# Nanobody design review: FK506-binding protein 1B

The target is fungal FK506-binding protein 1B.

Target sequence: MGLEKQTLRMGNGKDHPQPGDPVELNYTGYLYDESNPDHHKGKEFDSSKRRGPLKATIGAGDVIRGWDEGVRQMSLGEKAILTMSGEYAYGEKGFPGLIPPNASLVFEVELLKIKDHGLD

Starting nanobody, numbered sequentially along the chain: ELQLVESGGGLVQAGGSLTVSCAASGFTLSYFYMGWSRQAPGKERELVAMISPSGSTNYADTVEGRFTISRDNAKNTLYLQMNSLKPEDTAMYYCVALPPLYPDYSNPEGHYWGQGTQVTVSG

Predicted structure:
Amino acid sequence: MGLEKQTLRMGNGKDHPQPGDPVELNYTGYLYDESNPDHHKGKEFDSSKRRGPLKATIGAGDVIRGWDEGVRQMSLGEKAILTMSGEYAYGEKGFPGLIPPNASLVFEVELLKIKDHGLD
Amino acid sequence: ELQLVESGGGLVQAGGSLTVSCAASGFTLSYFYMGWSRQAPGKERELVAMISPSGSTNYADTVEGRFTISRDNAKNTLYLQMNSLKPEDTAMYYCVALPPLYPDYSNPEGHYWGQGTQVTVSG
């Protein structure tokens, strides 16, 4: 499986986050469920709905690998499904009480903002 | 700036109870994965309890059934109730905050640890 992106709504097609860029995103995270036809969305484990948009730095190892690599494939304003194997998520350790060991994950992600910090 | 300050540690007899607390500032603690880690002299740090943003809890086998993690969102404060304490529970207890999607919950980077509060169990 690795890391796969499926666009639900196109962004502007030209502004992509670069490593070190701060971004703002909405997201909902699910455990992968092979049997669910709605993008294999299983049990929801996390969402930005109650907290407001996530602010993160991309490409810096501050988030799981699937986000560091997947969000960089998105353009400003894009909504996408990121589907990832455990290697791109929490691996063998999982996240006790939340993510089982080696679990594959599905995220619905919307890229709301990119700040440019690296163009010199 | 994100800041975590632990308090409530002290000396307690084996079999006794103690509550430690962690005051958070600079962020809303219920939006983070919050936890308690401990380190005894000469030992590695051990994550003993965790509470997710949704309120789901998880405990290390060594403390399950004896320790309870909780939070008070109005006070932005995290708690650890420790019952049936044993000498083996003697350690420095640290409050831990993990941001959303943090890659390694077991070894968080230094900005998300408090200074610790000492718990000593005698007898």
């Amino acid at each position: 499986m690795g890391l796969e992106k499926q666009t639900l709504r196109m962004g502007n097609g030209k502004d992509h986050p670069q490593p070190g860029d701060p971004v703002e995103l909405n997201y909902t995270g699910y455990l992968y469920d092979e049997s669910n036809p709605d993008h294999h969305k299983g049990k929801e484990f996390d969402s930005s709905k109650r907290r407001g948009p996530l602010k993160a730095t991309i490409g810096a190892g501050d988030v799981i690998r699937g986000w560091d690599e997947g969000v960089r494939q998105m353009s400003l304003g894009e909504k996408a499904i990121l589907t990832m194997s455990g290697e791109y998520a929490y691996g063998e350790k999982g996240f006790p009480g939340l993510i089982p060991p080696n679990a594959s994950l599905v995220f619905e992600v919307e890229l709301l903002k990119i700040k440019d910090h690296g163009l010199d | 700036e994100l800041q975590l300050v632990e308090s409530g540690g002290g000396l307690v007899q084996a079999g006794g109870s103690l509550t430690v607390s962690c005051a958070a500032s600079g962020f809303t603690l219920s939006y983070f994965y919050m936890g308690w880690s401990r380190q005894a002299p000469g030992k590695e740090r051990e994550l003993v309890a965790m509470i997710s943003p949704s309120g789901s809890t998880n405990y290390a086998d060594t403390v399950e059934g004896r320790f309870t993690i909780s939070r008070d969102n109005a006070k932005n404060t995290l708690y650890l109730q420790m019952n049936s304490l044993k000498p083996e529970d003697t350690a420095m207890y640290y409050c831990v905050a993990l941001p959303p999607l943090y890659p390694d919950y077991s070894n968080p980077e230094g900005h998300y640890w408090g200074q610790g509060t000492q718990v000593t169990v005698s007898g």

All structures and binding outcomes here are computed, not measured.

## 1. L101P

Binder L101, in CDR3, touches target V63, W67 and F107 and shares a backbone hydrogen bond with I64. Checked in silico, L101P looks like a downgrade. The model cannot place this variant reliably, perhaps because proline restricts the starting loop unfavorably. The starting sequence remains the working design.

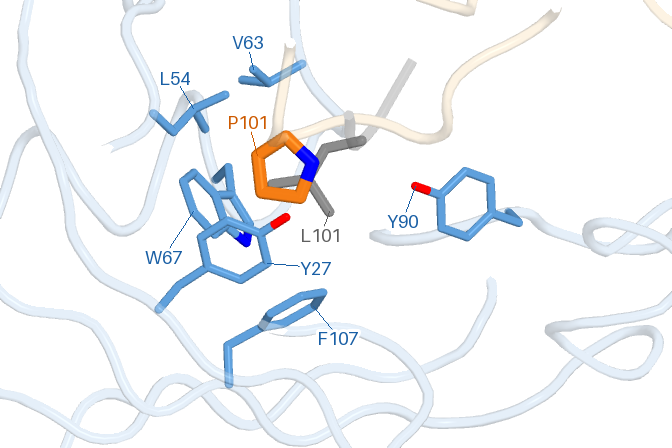
L101P near target L54, V63 and W67, with the old side chain gray, the new one orange and target residues blue. These views use one predicted model apiece and draw its polar contacts as dashes; only those that persist from model to model count as bonds in the text.

## 2. L101V and Y105L

Both substitutions fall in CDR3, where L101 meets the target's hydrophobic pocket and Y105 lies against target G94, F95 and P96. In this variant, the predicted interaction is weakened. No dependable binding arrangement emerges. Both side chains shrink and may lose packing, but their effects cannot be separated.

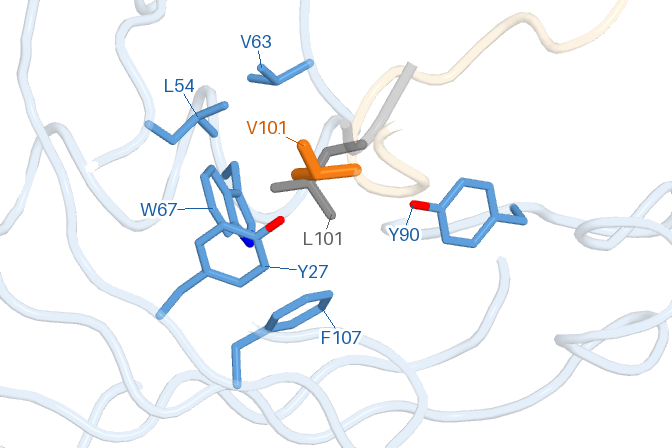
L101V beside target V63, W67 and F107.

## 3. N58R and P99L

N58, in CDR2, touches target G97, while P99, in CDR3, makes no lasting contact. The pair seems favorable to predicted binding and enters the working design.

R58 still touches G97, and L99 grazes target R51 and L54. The nanobody shifts: F32 reaches target R51, and P100 trades target L54 for D46 and a backbone hydrogen bond to Y90. Y31 loses its packing against target R51, and Y33 its hydrogen bond to D46. Removing proline may let CDR3 settle differently, though neither substitution is isolated.

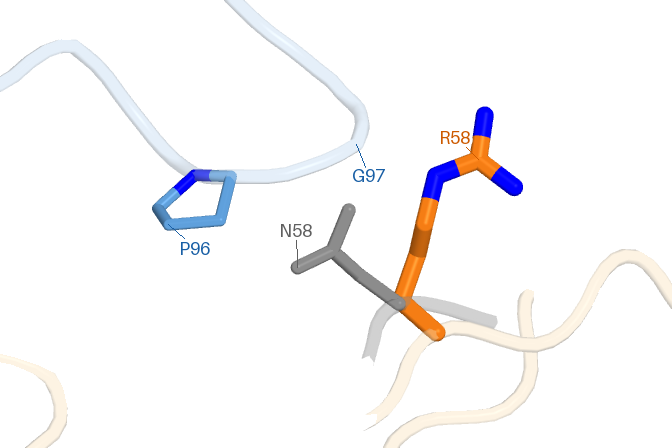
N58R beside target P96 and G97.

## 4. L101P and E109R

L101 now touches target V63, I64, W67 and F107, and CDR3 residue E109 sits against the like-charged target D62. Checked computationally, the pair looks like an upgrade and is kept.

P101 meets target Y27, L54 and W67 and retains the I64 backbone bond, while R109 forms a salt bridge with D62. Binder Y102 gains a hydrogen bond to the target K55 backbone. Replacing repulsion with attraction plausibly helps, and the shifted loop may accommodate proline better than in trial 1, but their shares are unknown.

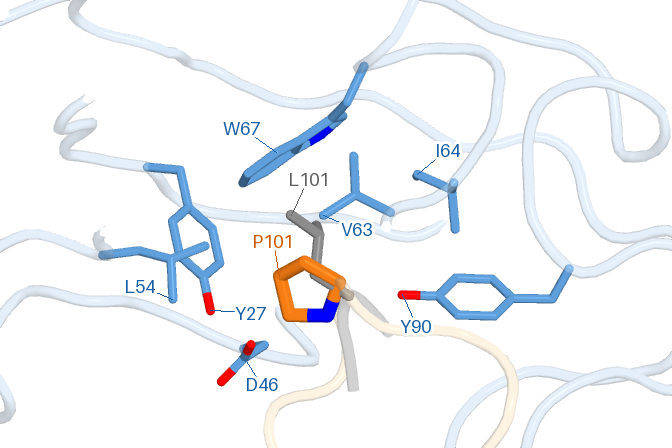
L101P among target Y27, L54, I64 and W67.

## 5. R58N

R58, which touches target G97, reverts to asparagine. The modelled interaction is strengthened, and the working design takes N58.

Asparagine contacts both target P96 and G97, and binder M50 gains contact with target F95. The shorter, neutral side chain probably fits this loop better. That hints that P99L drove the gain in trial 3, although the background has since changed.

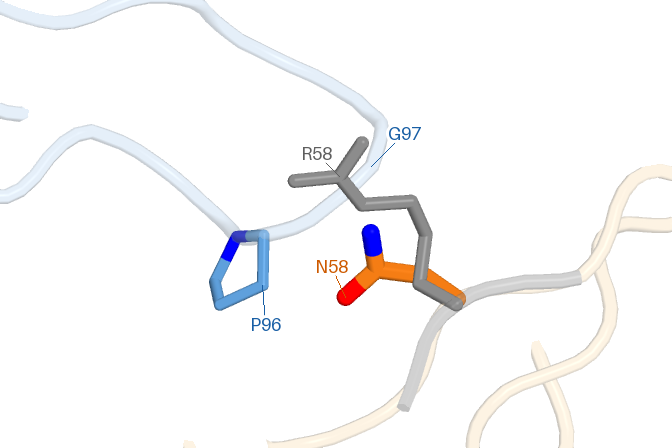
R58N next to target P96 and G97.

## 6. Y33F and P101D

Y33, in CDR1, hydrogen-bonds to the target F45 backbone and touches target L98. P101 rests against target Y27, L54 and W67. Together, the substitutions seem strongly unfavorable to predicted binding.

F33 loses the hydrogen bond. D101 gains one to target Y27 but brings negative charge close to target D46. Burying a carboxylate there is a likely cost, although the pairing leaves this unproven.

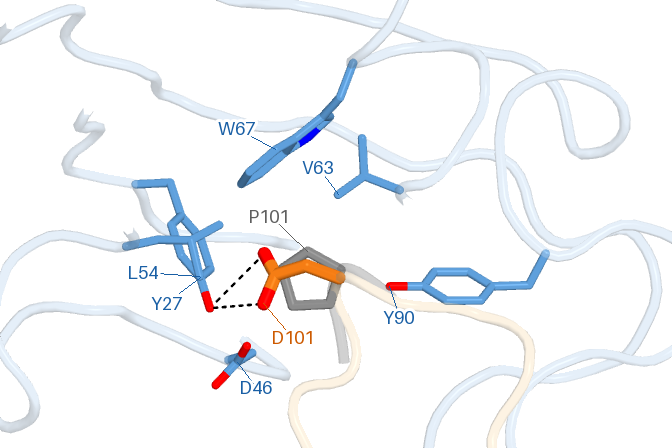
P101D among target Y27, D46, L54 and W67.

## 7. P101G

This substitution removes the ring that meets target Y27, L54 and W67. In silico, it looks like a large downgrade. G101 makes backbone hydrogen bonds to target I64 and Y90, but the ring's packing is gone. An unfilled pocket and a looser loop probably outweigh the extra bond.

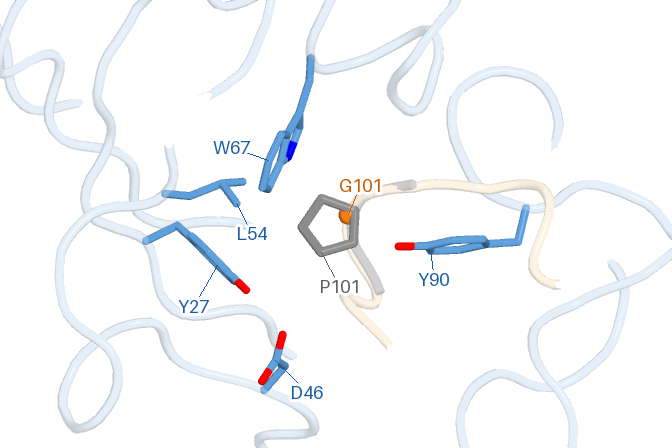
P101G near target Y27, L54, W67 and Y90.

## 8. Y31A and N58L

Y31, in CDR1, lies against target helix residues R50 and R51, while N58 touches target P96 and G97. In this variant, the computed interaction is weakened.

A31 keeps the backbone bond to R51 but packs only against R50. L58 keeps both neighbors, yet binder M50 loses target F95 and G97. Reduced packing at either site could explain the decline.

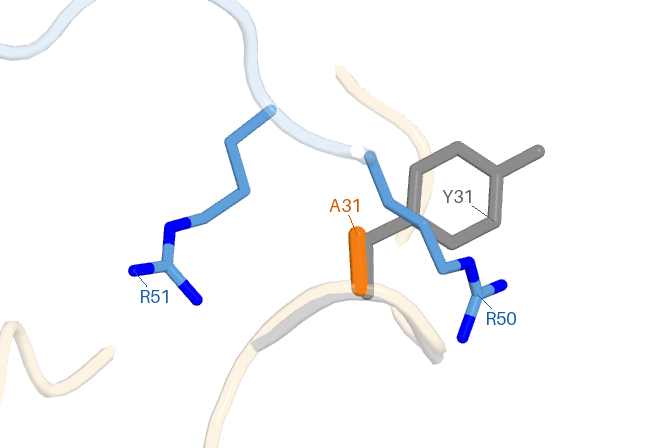
Y31A beside target R50 and R51.

## 9. P100A

P100, in CDR3, touches target D46 and L98, and its backbone hydrogen-bonds to target Y90. Placed in the working design, alanine seems highly unfavorable to predicted binding.

A100 still contacts target F45, D46 and Y90, but L99 loses target L54 and Y102 loses its bond to target K55. Proline may therefore hold its neighbors in position.

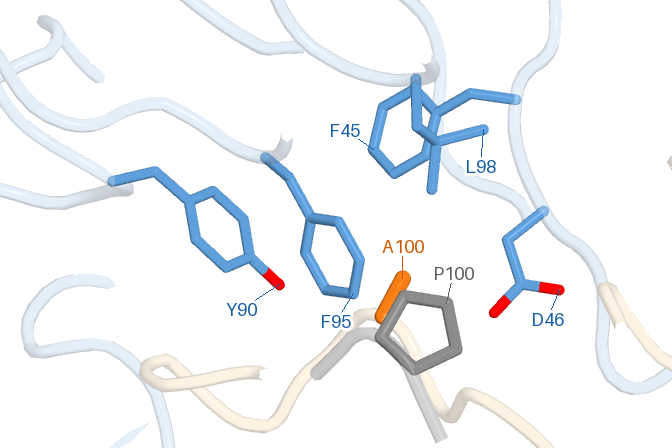
P100A near target F45, D46, Y90 and L98.

## 10. Y33L

Leucine replaces the tyrosine that bonds to the target F45 backbone and touches target L98. Checked in silico, it looks like a wash, and the working design keeps Y33. L33 touches target F95 instead, while M50 loses target G97. The hydrogen bond appears dispensable, or the new packing compensates.

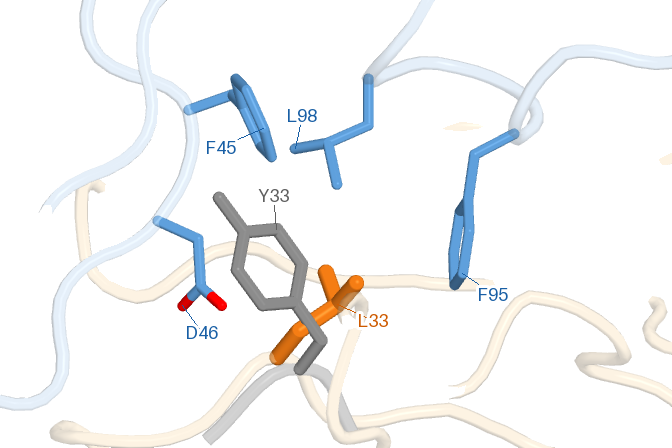
Y33L beside target F45, F95 and L98.

## 11. P101W

Tryptophan replaces the proline lying against target Y27, L54 and W67. The predicted interaction is greatly weakened.

W101 keeps those contacts and adds target R51 and a backbone bond to Y90. However, L99 loses target L54, and Y102 loses target K55 and V63. The bulky ring probably gains its contacts by displacing the surrounding loop.

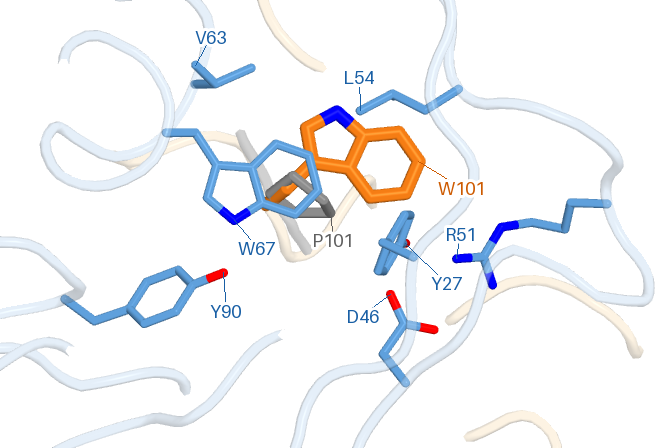
P101W among target Y27, R51, L54 and W67.

## 12. L98V

Binder L98, in CDR3, rests against target F95. Valine here seems unfavorable to modelled binding. V98 still touches F95, while Y105 gains target K93 and N58 loses target P96. These contacts do not clearly explain the result, though a shorter side chain may cover the aromatic ring less well.

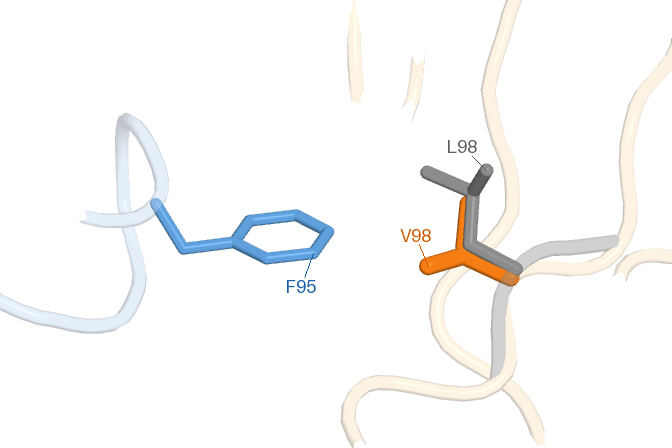
Binder L98V beside target F95.

## 13. Y33W and L99F

Y33 contacts target F45 and L98, and L99 spans target R51 and L54. By computation, enlarging both looks like a downgrade. W33 preserves tyrosine's contacts, whereas F99 keeps only L54. Losing R51 may matter, but a cost from tryptophan cannot be excluded.

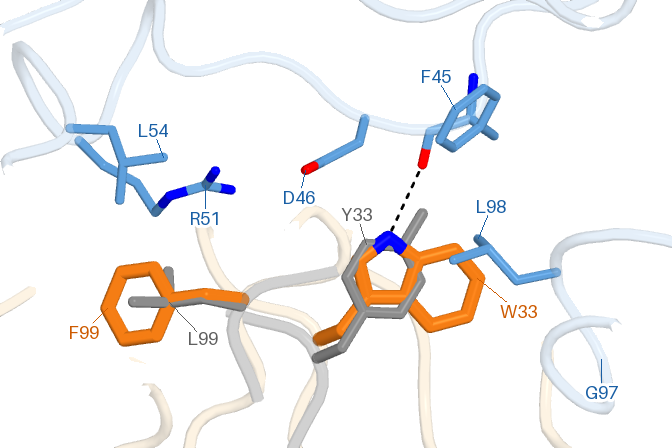
Y33W and L99F near target F45, R51, L54 and L98.

## 14. P100F

Phenylalanine replaces the proline touching target D46 and L98. In this variant, the modelled interaction is weakened.

F100 adds target F45 and F95 and keeps the Y90 backbone bond. Meanwhile, binder M50, N58 and P103 lose target G97, P96 and Y90, respectively. Extra local packing may only partly repay the loss of proline's shape.

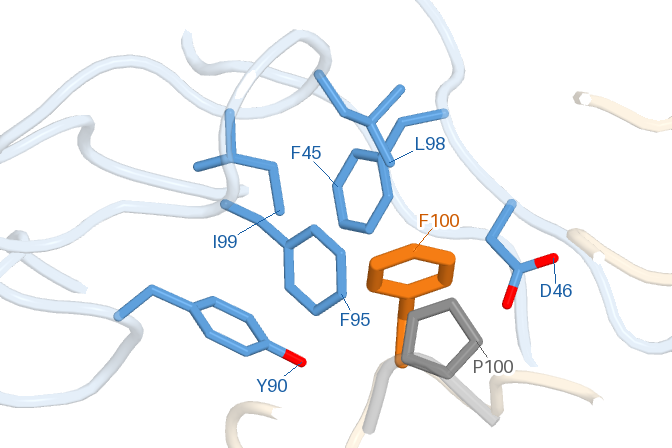
P100F among target F45, D46, F95 and L98.

## 15. P100W and P103Y

Within CDR3, P100 contacts target D46, Y90 and L98, and P103 lies against target V63, I64 and Y90. Replacing both seems very unfavorable to predicted binding.

W100 packs broadly and hydrogen-bonds to target D46 but loses the Y90 bond. Y103 exchanges its packing for a backbone bond with target D62. Either bulky residue could be distorting the loop.

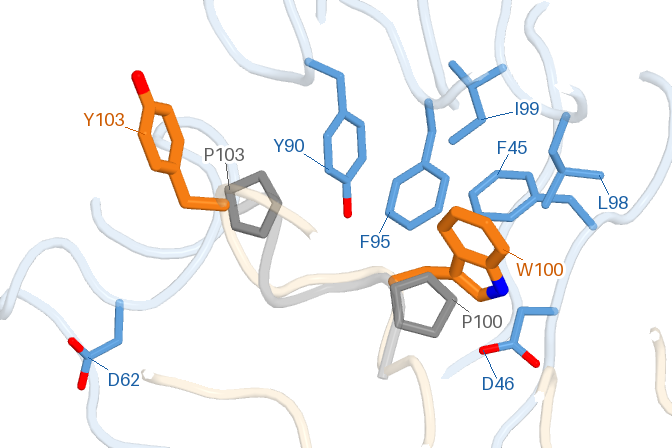
P100W and P103Y near target D46, D62, Y90 and F95.

## 16. P100N

A polar amide replaces the ring beside target D46 and L98. Checked in silico, P100N looks like a severe downgrade. The model settles on no reliable complex, so contacts offer no explanation. The result is consistent with a need for proline's rigidity here.

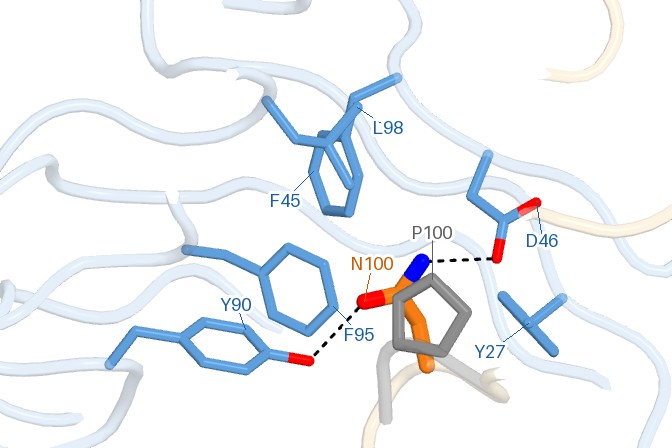
P100N near target F45, D46, Y90 and L98.

## 17. Y102V and R109K

Y102 bonds to the target K55 backbone and touches target D62 and V63. R109 lies against D62 in a salt bridge. With both substitutions, the predicted interaction is weakened.

V102 loses the hydrogen bond and only brushes D62 and V63. K109 keeps the salt bridge without the packing, and L99 and P103 each lose a contact. Either smaller side chain may leave CDR3 less supported.

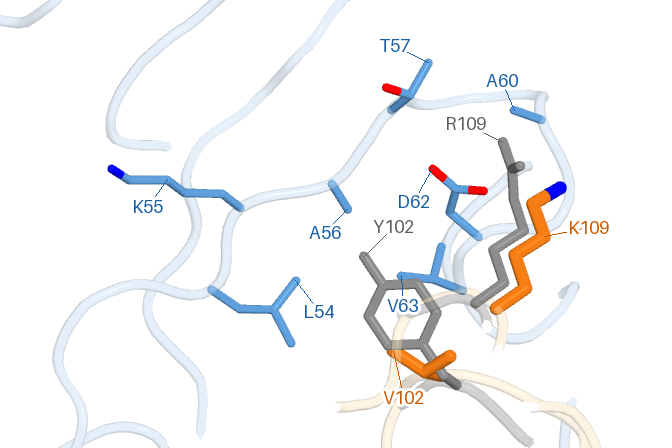
Y102V and R109K beside target K55, D62 and V63.

## What the target wants

The best design comes from trial 5 and carries P99L, L101P and E109R. Its predicted binding is far better than the start's, with moderate confidence in the modelled interface.

Final sequence: ELQLVESGGGLVQAGGSLTVSCAASGFTLSYFYMGWSRQAPGKERELVAMISPSGSTNYADTVEGRFTISRDNAKNTLYLQMNSLKPEDTAMYYCVALLPPYPDYSNPRGHYWGQGTQVTVSG

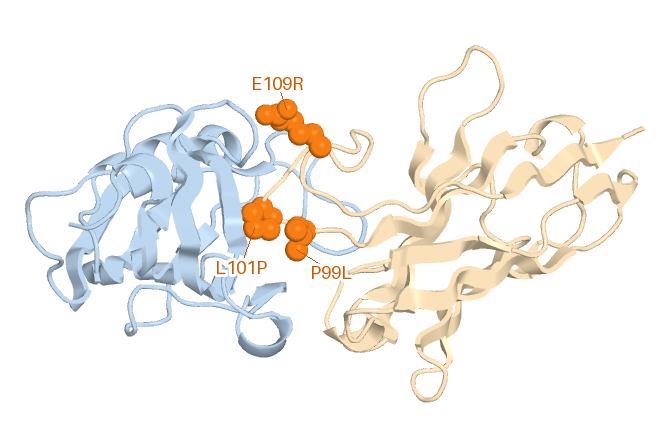
The final complex, with the target pale blue, the binder pale orange and side chains differing from the start as orange spheres.

The predictions favor a compact, rigid CDR3 core. Binder P100 sits by target D46 and Y90, and P101 meets target Y27, L54 and W67 while bonding to the I64 backbone. Proline at 101 depends on context: it is favored alongside L99 and R109 but not alone in the starting sequence.

Around this core, the models favor leucine at binder 98 and a small, neutral asparagine at 58, facing the target's F95–G97 loop. Paired substitutions give less direct support for aliphatic L99, aromatic Y31, Y102 and Y105, compact P103, and a positive arginine at 109 opposite target D62. Position 33 accepts tyrosine or leucine.

The predictions argue against replacing P100, against glycine or tryptophan at 101, and more tentatively against negative charge near target D46 or D62. Avoid bulk that gains local contacts while costing neighboring residues theirs.